# Antibody contacts on a sigma 54 modulation protein

The target is the sigma 54 modulation protein / S30EA ribosomal protein from Rubellimicrobium.

Target sequence: MFMQIQINSGDNVTLDASTALHIEEQIRGILARFEDSLTRIEIHLSDDSAARSTDSDIRCAIEARPAGLDPLGVTHLAGDPLEAALGAGRKMARQLDSVLGRRSETKGGDSIRGGGA

Starting antibody Fv, with heavy (H:) and light (L:) chains each numbered sequentially: VH: EVQLQESGPSLVKPSQTLSLTCSVTGDSEKYAFWSWIRKFPGNKLEYMGYIYDDDIREYHPSLKSRISITRDTSKNQYYLQLNSVTTEDTATYYCARDFLQYWGQGTSVTVSS VL: DIVLTQSPATLSVTPGDSVSLSCRASQSIYYLLHWYQQKSHESPRLLIKYTSIRLSGIPSRFSGSGSGTDFTLSINSVETEDFGMYFCQQNRRGQYTFGGGTKLEIK

Predicted starting complex, target first:
């Protein structure tokens, strides 16, 4: 009924309560127009320094499960947890637009809507 | 801490285009939401719309046909364009960031012949 | 559209009084209700987000409560600096709307 957001951090990422709340509110805002199509969003943050140079060490993975579809996943690397989460959130929004737009019989024009009724 | 400053004309004639700039200094400009809000005489606040990345996330339905919100990340600036203004567009205009946590100082715009 | 109705429109009090400001939503907005203060010639200032989370630097005399459609901003022992306009705002489904405001003024 109300889209649930769960944030998990790996051993090498310390996430205080205020930062976690801020990430949650940003992701809820980015995905708000899909609220009626989603029940749970999982966000995973980890320090991925071995995969990249030091200026893109934080990895954020987001998993969403749209109604009637397989789970969708995206990842993004950035220099800090908020930036990594925002990048992943943008990728998820684009993926959801593509997947849910293809299920729609008619794509509307340029209208952006905050969720359904 | 981030700071925002609106700039633009204080007087615009009816049927012209209102163009405002929000200049941003301070923290990272990579936050997801940038918004324009206006306050009419009589203390009524109206959310005009926001931009996320290069996509337009939401415009107020009554403004859709004449509003444009854009950005220039190289200058750390956000823009409002409102076409075909009338006296009913007289208001104080604010830019805001991060779910309306950070607000500019506001710029007063009068639409009058 | 989700309409927010604030009451009373004006609240006249003496410094030291405790007050409650009401915001009612036309449909459930869960906990997605935020409170702002705006003094003359100033920008709105976010006081409380998500019903009850007070922002850093906001005095503890401010508190928020409620859920669903009925929300309250409480100010314990009003100080002279608290007079001004108070607005509620919601953002369910990414649709942002404001209440009409409550003016808190000195009696």
């Amino acid at each position: 009924m109300f889209m649930q957001i769960q944030i998990n951090s790996g051993d090498n990422v310390t996430l205080d309560a205020s930062t976690a709340l801020h990430i949650e509110e940003q992701i809820r805002g980015i995905l708000a127009r899909f609220e009626d199509s989603l029940t749970r969003i999982e966000i995973h943050l980890s320090d991925d320094s071995a995969a990249r140079s030091t200026d893109s060490d934080i990895r954020c993975a987001i998993e969403a499960r749209p109604a009637g579809l397989d789970p969708l996943g995206v990842t993004h690397l950035a220099g800090d947890p908020l930036e990594a989460a925002l990048g992943a959130g943008r990728k998820m929004a684009r993926q959801l637009d593509s997947v849910l737009g293809r299920r729609s019989e008619t794509k509307g024009g340029d209208s952006i809507r905050g969720g359904g009724a | 801490e981030v700071q925002l400053q609106e700039s633009g004309p204080s007087l615009v004639k009816p049927s012209q285009t209102l163009s405002l700039t929000c200049s941003v200094t301070g923290d990272s400009e990579k936050y997801a939401f940038w918004s324009w809000i206006r306050k009419f005489p009589g203390n009524k606040l109206e959310y005009m719309g926001y931009i996320y990345d290069d996509d337009i996330r939401e415009y107020h339905p009554s403004l859709k046909s004449r509003i444009s919100i854009t950005r220039d990340t190289s200058k750390n600036q956000y823009y409002l364009q409102l076409n075909s203004v009338t006296t009913e567009d007289t208001a104080t205009y604010y830019c805001a960031r991060d779910f309306l946590q950070y607000w500019g100082q506001g710029t007063s715009v009068t639409v009058s012949s | 559209d989700i309409v927010l109705t604030q009451s009373p429109a004006t609240l006249s009090v003496t410094p030291g009084d405790s007050v409650s400001l009401s915001c009612r939503a036309s449909q459930s907005i869960y906990y997605l209700l935020h409170w702002y203060q705006q003094k003359s010639h100033e920008s709105p200032r976010l006081l409380i987000k998500y019903t009850s989370i007070r922002l850093s630097g906001i005095p503890s005399r401010f508190s928020g409560s409620g859920s669903g459609t009925d929300f309250t901003l409480s100010i314990n022992s009003v100080e002279t600096e608290d007079f001004g306009m108070y607005f509620c705002q919601q953002n369910r489904r990414g649709q942002y709307t404001f209440g009409g405001g409550t003016k808190l003024e000195i009696k």

All structures and changes in binding described here are predictions, not measurements.

## The target's first helix and N-terminus

The first mutant combines H:F33L in CDR-H1 with L:R93S in CDR-L3. H:F33 lies against G29 and I30 of the target, whose residues carry no prefix, while L:R93 touches E35 and forms a salt bridge with D36. The mutant ranks far lower than the parent sequence, the best design so far. It yields no reliable model of the complex, but serine cannot reproduce arginine's charge pairing, a plausible cost.

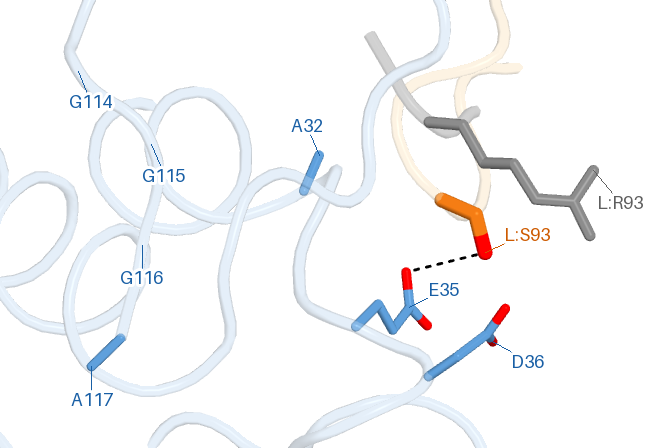
L:R93S near E35 and D36, with the old side chain gray, the new one orange and target residues blue. Only one of the repeated predictions is pictured each time, with dashes for its possible hydrogen bonds; the text goes by what most predictions agree on, which may be fewer bonds.

H:F33L is now tested alone, replacing the ring against G29 and I30. It ranks about level with the parent sequence, which is retained. The pose shifts and leucine makes no consistent contact. The ring therefore seems dispensable, which implicates L:R93S, alone or in combination, in the previous loss.

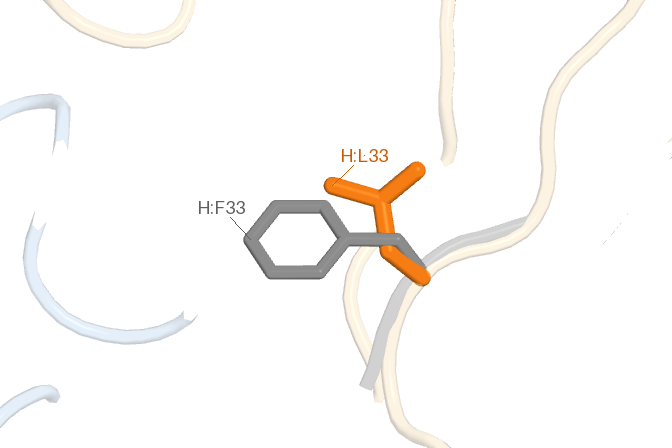
H:F33L, with the old binder laid onto the new pose and no target residue close enough to draw.

H:D98E lengthens a CDR-H3 residue that hydrogen-bonds to Q26, and L:L32Q makes a CDR-L1 contact with F2 polar. Together they rank far lower, and no dependable pose emerges. Extra length could misalign the hydrogen bond, or glutamine could suit the phenyl ring poorly.

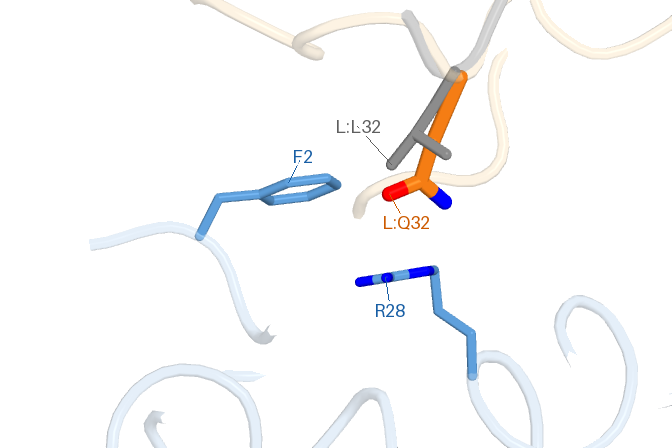
L:L32Q beside F2 and R28, laid onto the earlier design's pose.

H:F99I replaces the CDR-H3 ring resting on E25, Q26 and G29, while L:G94D adds an acid where glycine grazes A32. This mutant ranks lower, and its placement is uncertain. Glycine leaves a flat patch on a helix, and a ring may cover G29 better than branched isoleucine does, though the new acid could also be responsible.

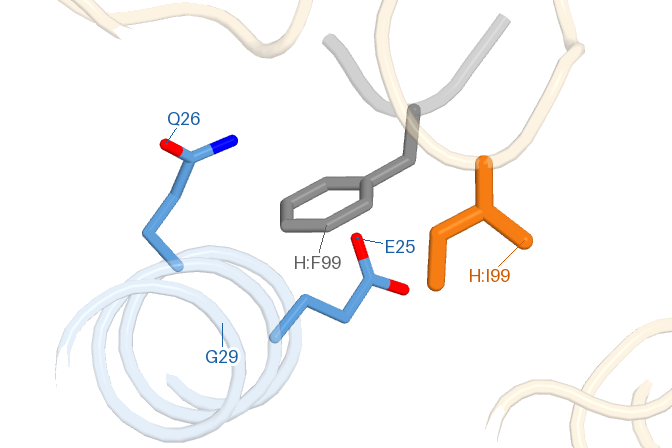
H:F99I with E25, Q26 and G29.

H:F33L returns with H:D98S and L:L32Y, altering the contacts with G29 and I30, with Q26, and with F2, respectively. The result ranks far lower and has no trustworthy pose. Since H:F33L alone is neutral, suspicion falls on the other mutations: serine may not reach Q26, and tyrosine may crowd F2.

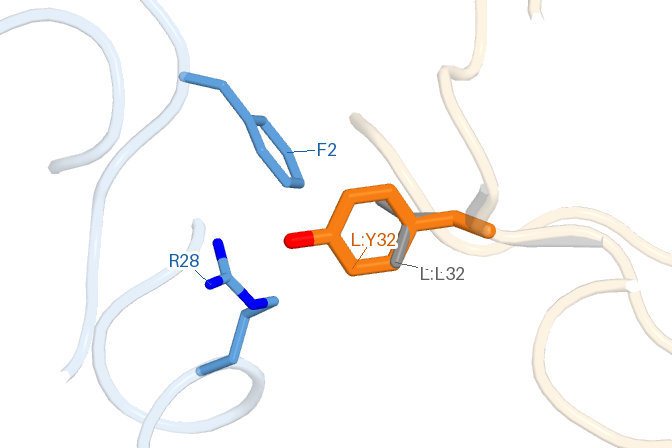
L:L32Y beside F2 and R28, laid onto the earlier design's pose.

H:F99S removes the ring over E25, Q26 and G29, while L:Y30D and L:Y31K put charges in place of tyrosines touching F2. The ranking falls far below the parent sequence. The binding mode is unresolved, but giving up so much aromatic surface probably costs packing at one or both sites.

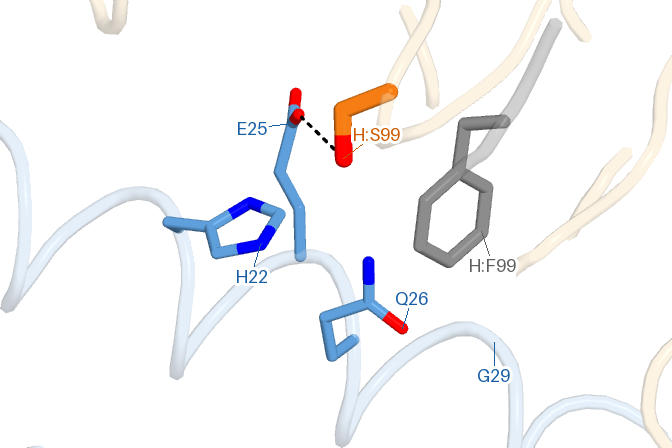
H:F99S with H22, E25, Q26 and G29.

## CDR-H2 and the neighboring loops

H:R57F changes a CDR-H2 arginine that only brushes I112 in the target's C-terminal tail. The mutant ranks far higher and becomes the parent sequence. Phenylalanine lies against G115 and G116, and in the shifted pose H:F33 gains Q26 and H:I56 gains I30, although H:D98 loses its hydrogen bond. The flat ring probably suits the exposed glycine backbone, and removing a positive charge near the target's R33 and R113 may also help.

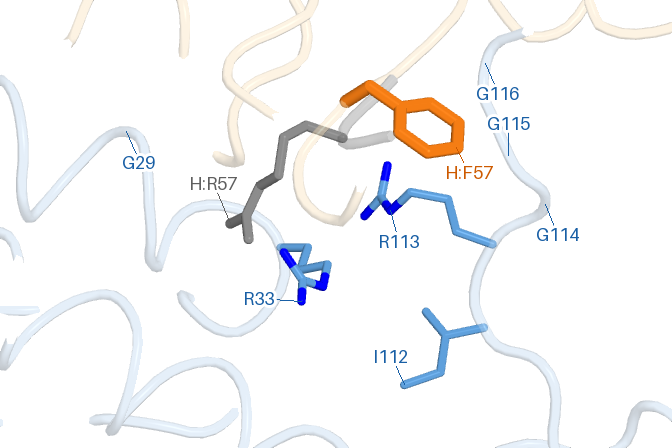
H:R57F with R33 and the stretch from I112 to G116.

On this new background, H:Y52F removes the hydroxyl from a ring touching I30 and R90, and H:F99S removes the ring against E25 and Q26. The pair ranks far lower, with no convincing pose. H:F99S is the more drastic chemical change and the likelier cause, but it is not isolated.

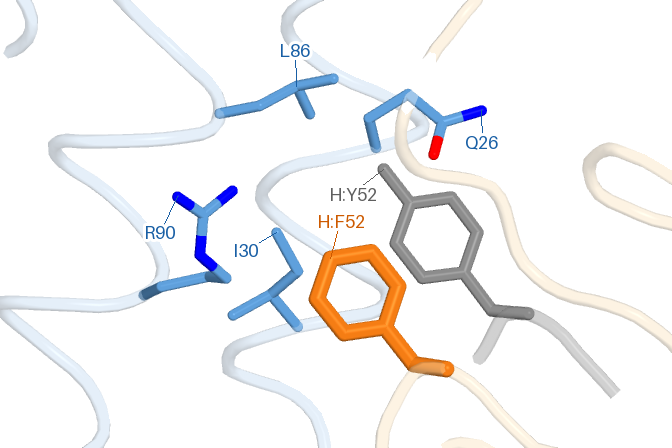
H:Y52F with Q26, I30, L86 and R90.

L:G94H adds a side chain where CDR-L3 scarcely reaches A32. The ranking is essentially unchanged, so glycine stays. Histidine contacts A32 and R33 and hydrogen-bonds to the R33 backbone, and H:D98 recovers its bond to Q26. These additions bring no evident benefit, perhaps because polar groups must shed water to form them.

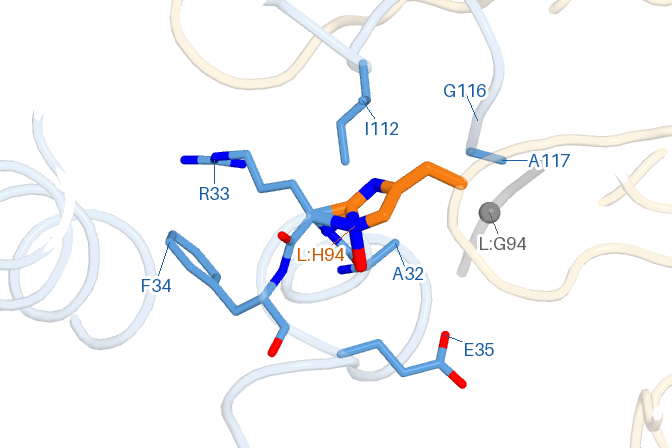
L:G94H near A32, R33 and E35.

The next mutant carries H:F33L, H:Y52F and L:Y31K. In the parent sequence, H:F33 covers Q26, G29 and I30, H:Y52 touches I30 and R90, and L:Y31 meets F2 while hydrogen-bonding to E24 and R28. It ranks far lower. H:F52 keeps its partners, but neither the leucine nor the lysine holds a contact, despite a new salt bridge from H:D55 to R94 in the shifted pose. L:Y31K is a reasonable suspect, since it gives up both packing and hydrogen bonds.

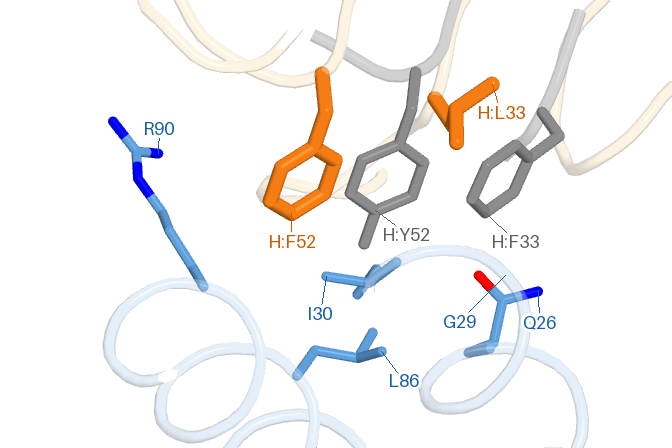
H:Y52F and H:F33L with Q26, G29, I30, L86 and R90.

H:E58L removes an acid paired with R113, and H:F99S again removes the ring on E25 and Q26. This combination ranks lower. The antibody shifts, and neither replacement stays in touch with the target. A new hydrogen bond from H:Y50 to the G29 backbone apparently cannot make up for the lost salt bridge and packing.

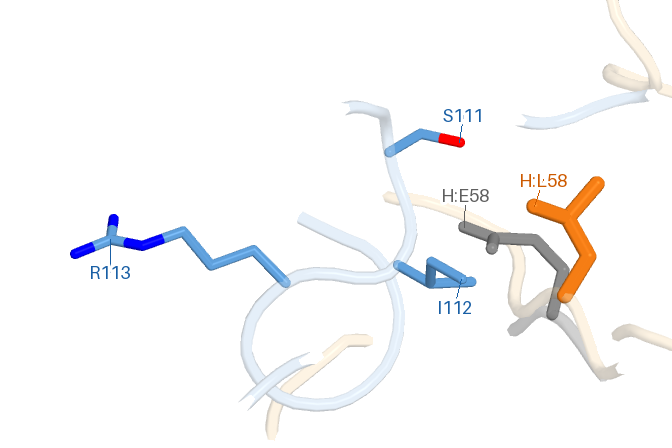
H:E58L with S111, I112 and R113.

## Aromatic side chains around the interface

H:Y31F trims the hydroxyl from a CDR-H1 ring against L86 and R90, while L:L32V shortens a contact with F2. Their joint effect is a lower ranking. Both keep their partners as the pose moves, and L:R92 also reaches F2, so the contacts offer no clear explanation.

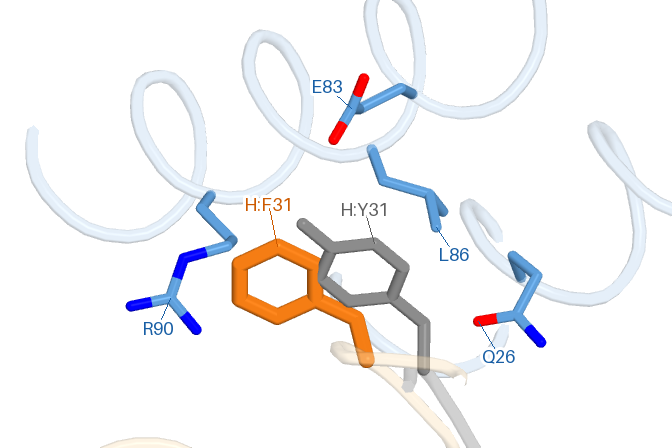
H:Y31F with Q26, E83, L86 and R90.

H:Y59T changes a CDR-H2 tyrosine that just skims G115 and G116. On its own, it ranks far lower. Threonine makes no lasting contact, and the pose changes. The loss exceeds what so light a contact suggests, so the tyrosine may support the loop or its neighbor H:F57.

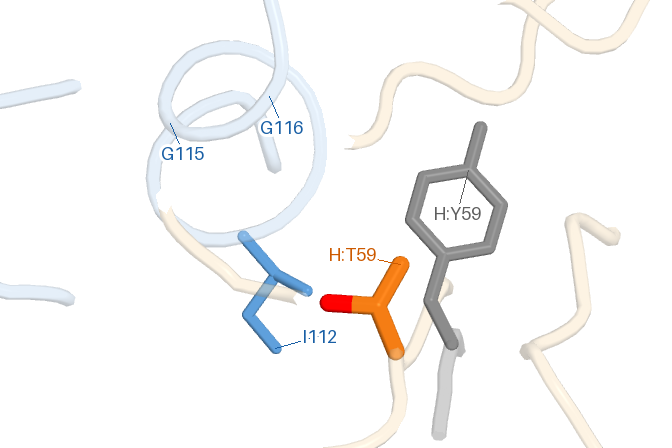
H:Y59T with I112, G115 and G116.

H:I56V shortens the side chain against I30, and H:F57D puts an acid in place of the ring on G115 and G116. The mutant ranks far lower. In its altered pose, valine only grazes R33 and aspartate finds no stable partner. Although H:I56V confounds the comparison, this suggests that the gain from H:R57F involves packing as well as any charge effect.

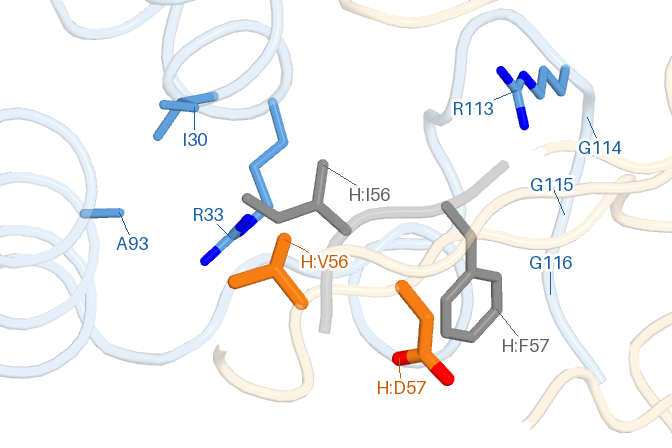
H:F57D and H:I56V near I30, R33, R113, G115 and G116.

H:F99M swaps the ring on E25 and Q26 for a flexible chain, and L:Y30S shrinks a residue touching F2. The pair ranks far below the parent sequence. The antibody moves, leaving methionine only glancing contact with E25 and G29. Serine still touches F2, which L:Y31 loses and L:R92 gains. Hydrophobicity alone may be insufficient at H:99, though the rearrangement around F2 could contribute.

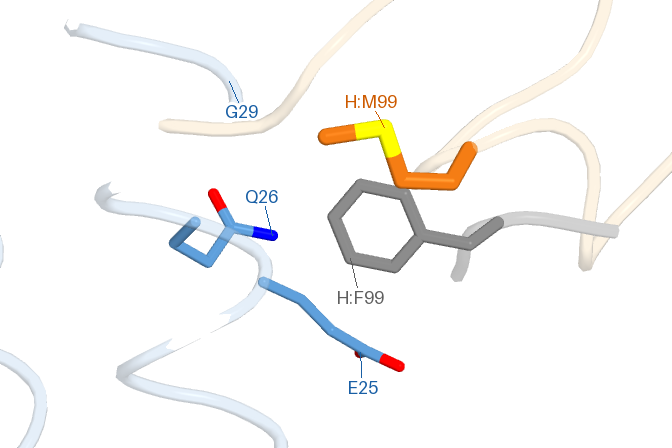
H:F99M with E25, Q26 and G29.

## The helical face and its light-chain edge

H:F33T puts a small polar residue in place of the ring on Q26, G29 and I30, and H:Y52F removes the hydroxyl from the ring on I30 and R90. The mutant ranks higher, and both mutations enter the parent sequence. Threonine hydrogen-bonds to Q26, while H:F52 retains its partners. The pose shifts, bringing H:K30 against E83 and H:Y31 against E83 and G87, though H:I56 leaves I30, H:F99 leaves E25 and L:Y31 loses its bond to E24.

Threonine may offer a polar partner that leucine could not, while letting CDR-H1 settle against the second helix. Neither mutation can be credited alone, but the earlier losses with H:Y52F now seem more likely to reflect its companions.

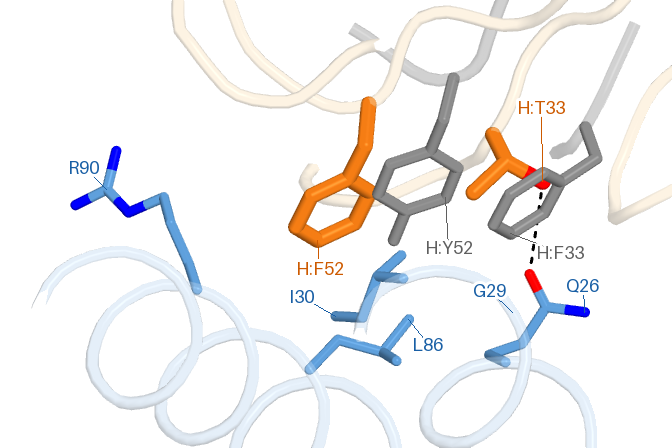
H:Y52F and H:F33T with Q26, G29, I30, L86 and R90.

L:Y30S, L:Y50Q and L:R92F all alter the light chain. L:Y30 touches F2, L:Y50 in CDR-L2 rests on L21 and E25, and L:R92 has only marginal contact with M1 and E35. The combination ranks higher and is carried forward. Both L:S30 and L:F92 meet F2, while glutamine lightly brushes L21, E24 and E25. As the pose adjusts, H:T33 reaches I30, and L:R93 hydrogen-bonds to the M1 backbone but loses packing against D36.

The new phenylalanine may supply the aromatic contact that L:Y30 gives up. That would fit the earlier loss with L:Y30S, when no ring replaced it, but these mutations are not tested separately.

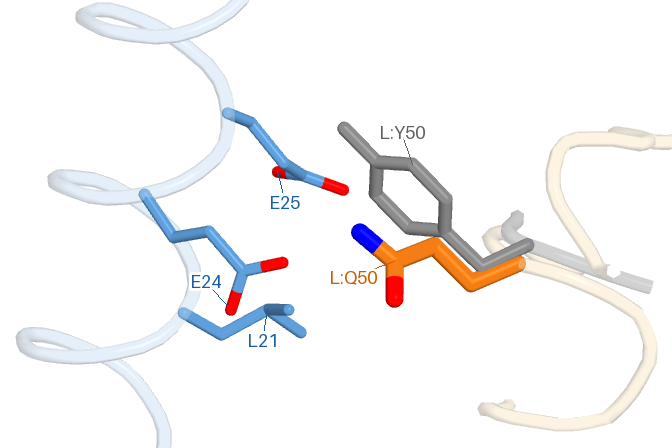
L:Y50Q with L21, E24 and E25.

## What the target wants from a binder

The best design carries H:F33T, H:Y52F, H:R57F, L:Y30S, L:Y50Q and L:R92F. It ranks far higher than the starting antibody, and its interface is predicted with confidence.

Its sequence: VH: EVQLQESGPSLVKPSQTLSLTCSVTGDSEKYATWSWIRKFPGNKLEYMGYIFDDDIFEYHPSLKSRISITRDTSKNQYYLQLNSVTTEDTATYYCARDFLQYWGQGTSVTVSS VL: DIVLTQSPATLSVTPGDSVSLSCRASQSISYLLHWYQQKSHESPRLLIKQTSIRLSGIPSRFSGSGSGTDFTLSINSVETEDFGMYFCQQNFRGQYTFGGGTKLEIK

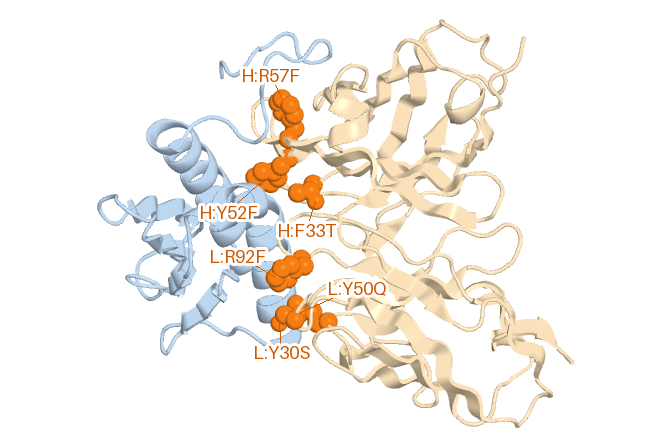
The whole final complex, with the target pale blue, the binder pale orange and changed side chains as orange spheres.

The predictions favor aromatic side chains on the helical face: H:F99 over Q26, G29 and I30, H:F52 against I30, L86 and R90, and H:Y31 against E83, L86 and G87. Between them, a small threonine suits H:33, at least alongside H:F52. The clearest single-mutation evidence supports rings facing the tail, where H:F57 and H:Y59 now touch R113 and D110, respectively. At the N-terminus, F2 is surrounded by L:Y31, L:L32 and L:F92, with serine acceptable at L:30 in that setting.

Complementary charges border this packing in the model. H:D53 pairs with R90 and R94, H:D55 with R94, L:K49 with E25, and L:R93 with D36, while H:D98 holds Q26 through its backbone.

The predictions argue against threonine at H:59 and a return to arginine at H:57. They also discourage replacing H:F99, H:D98, L:Y31, L:L32 or L:R93, or putting an acid at H:57, although that evidence comes only from combined mutations.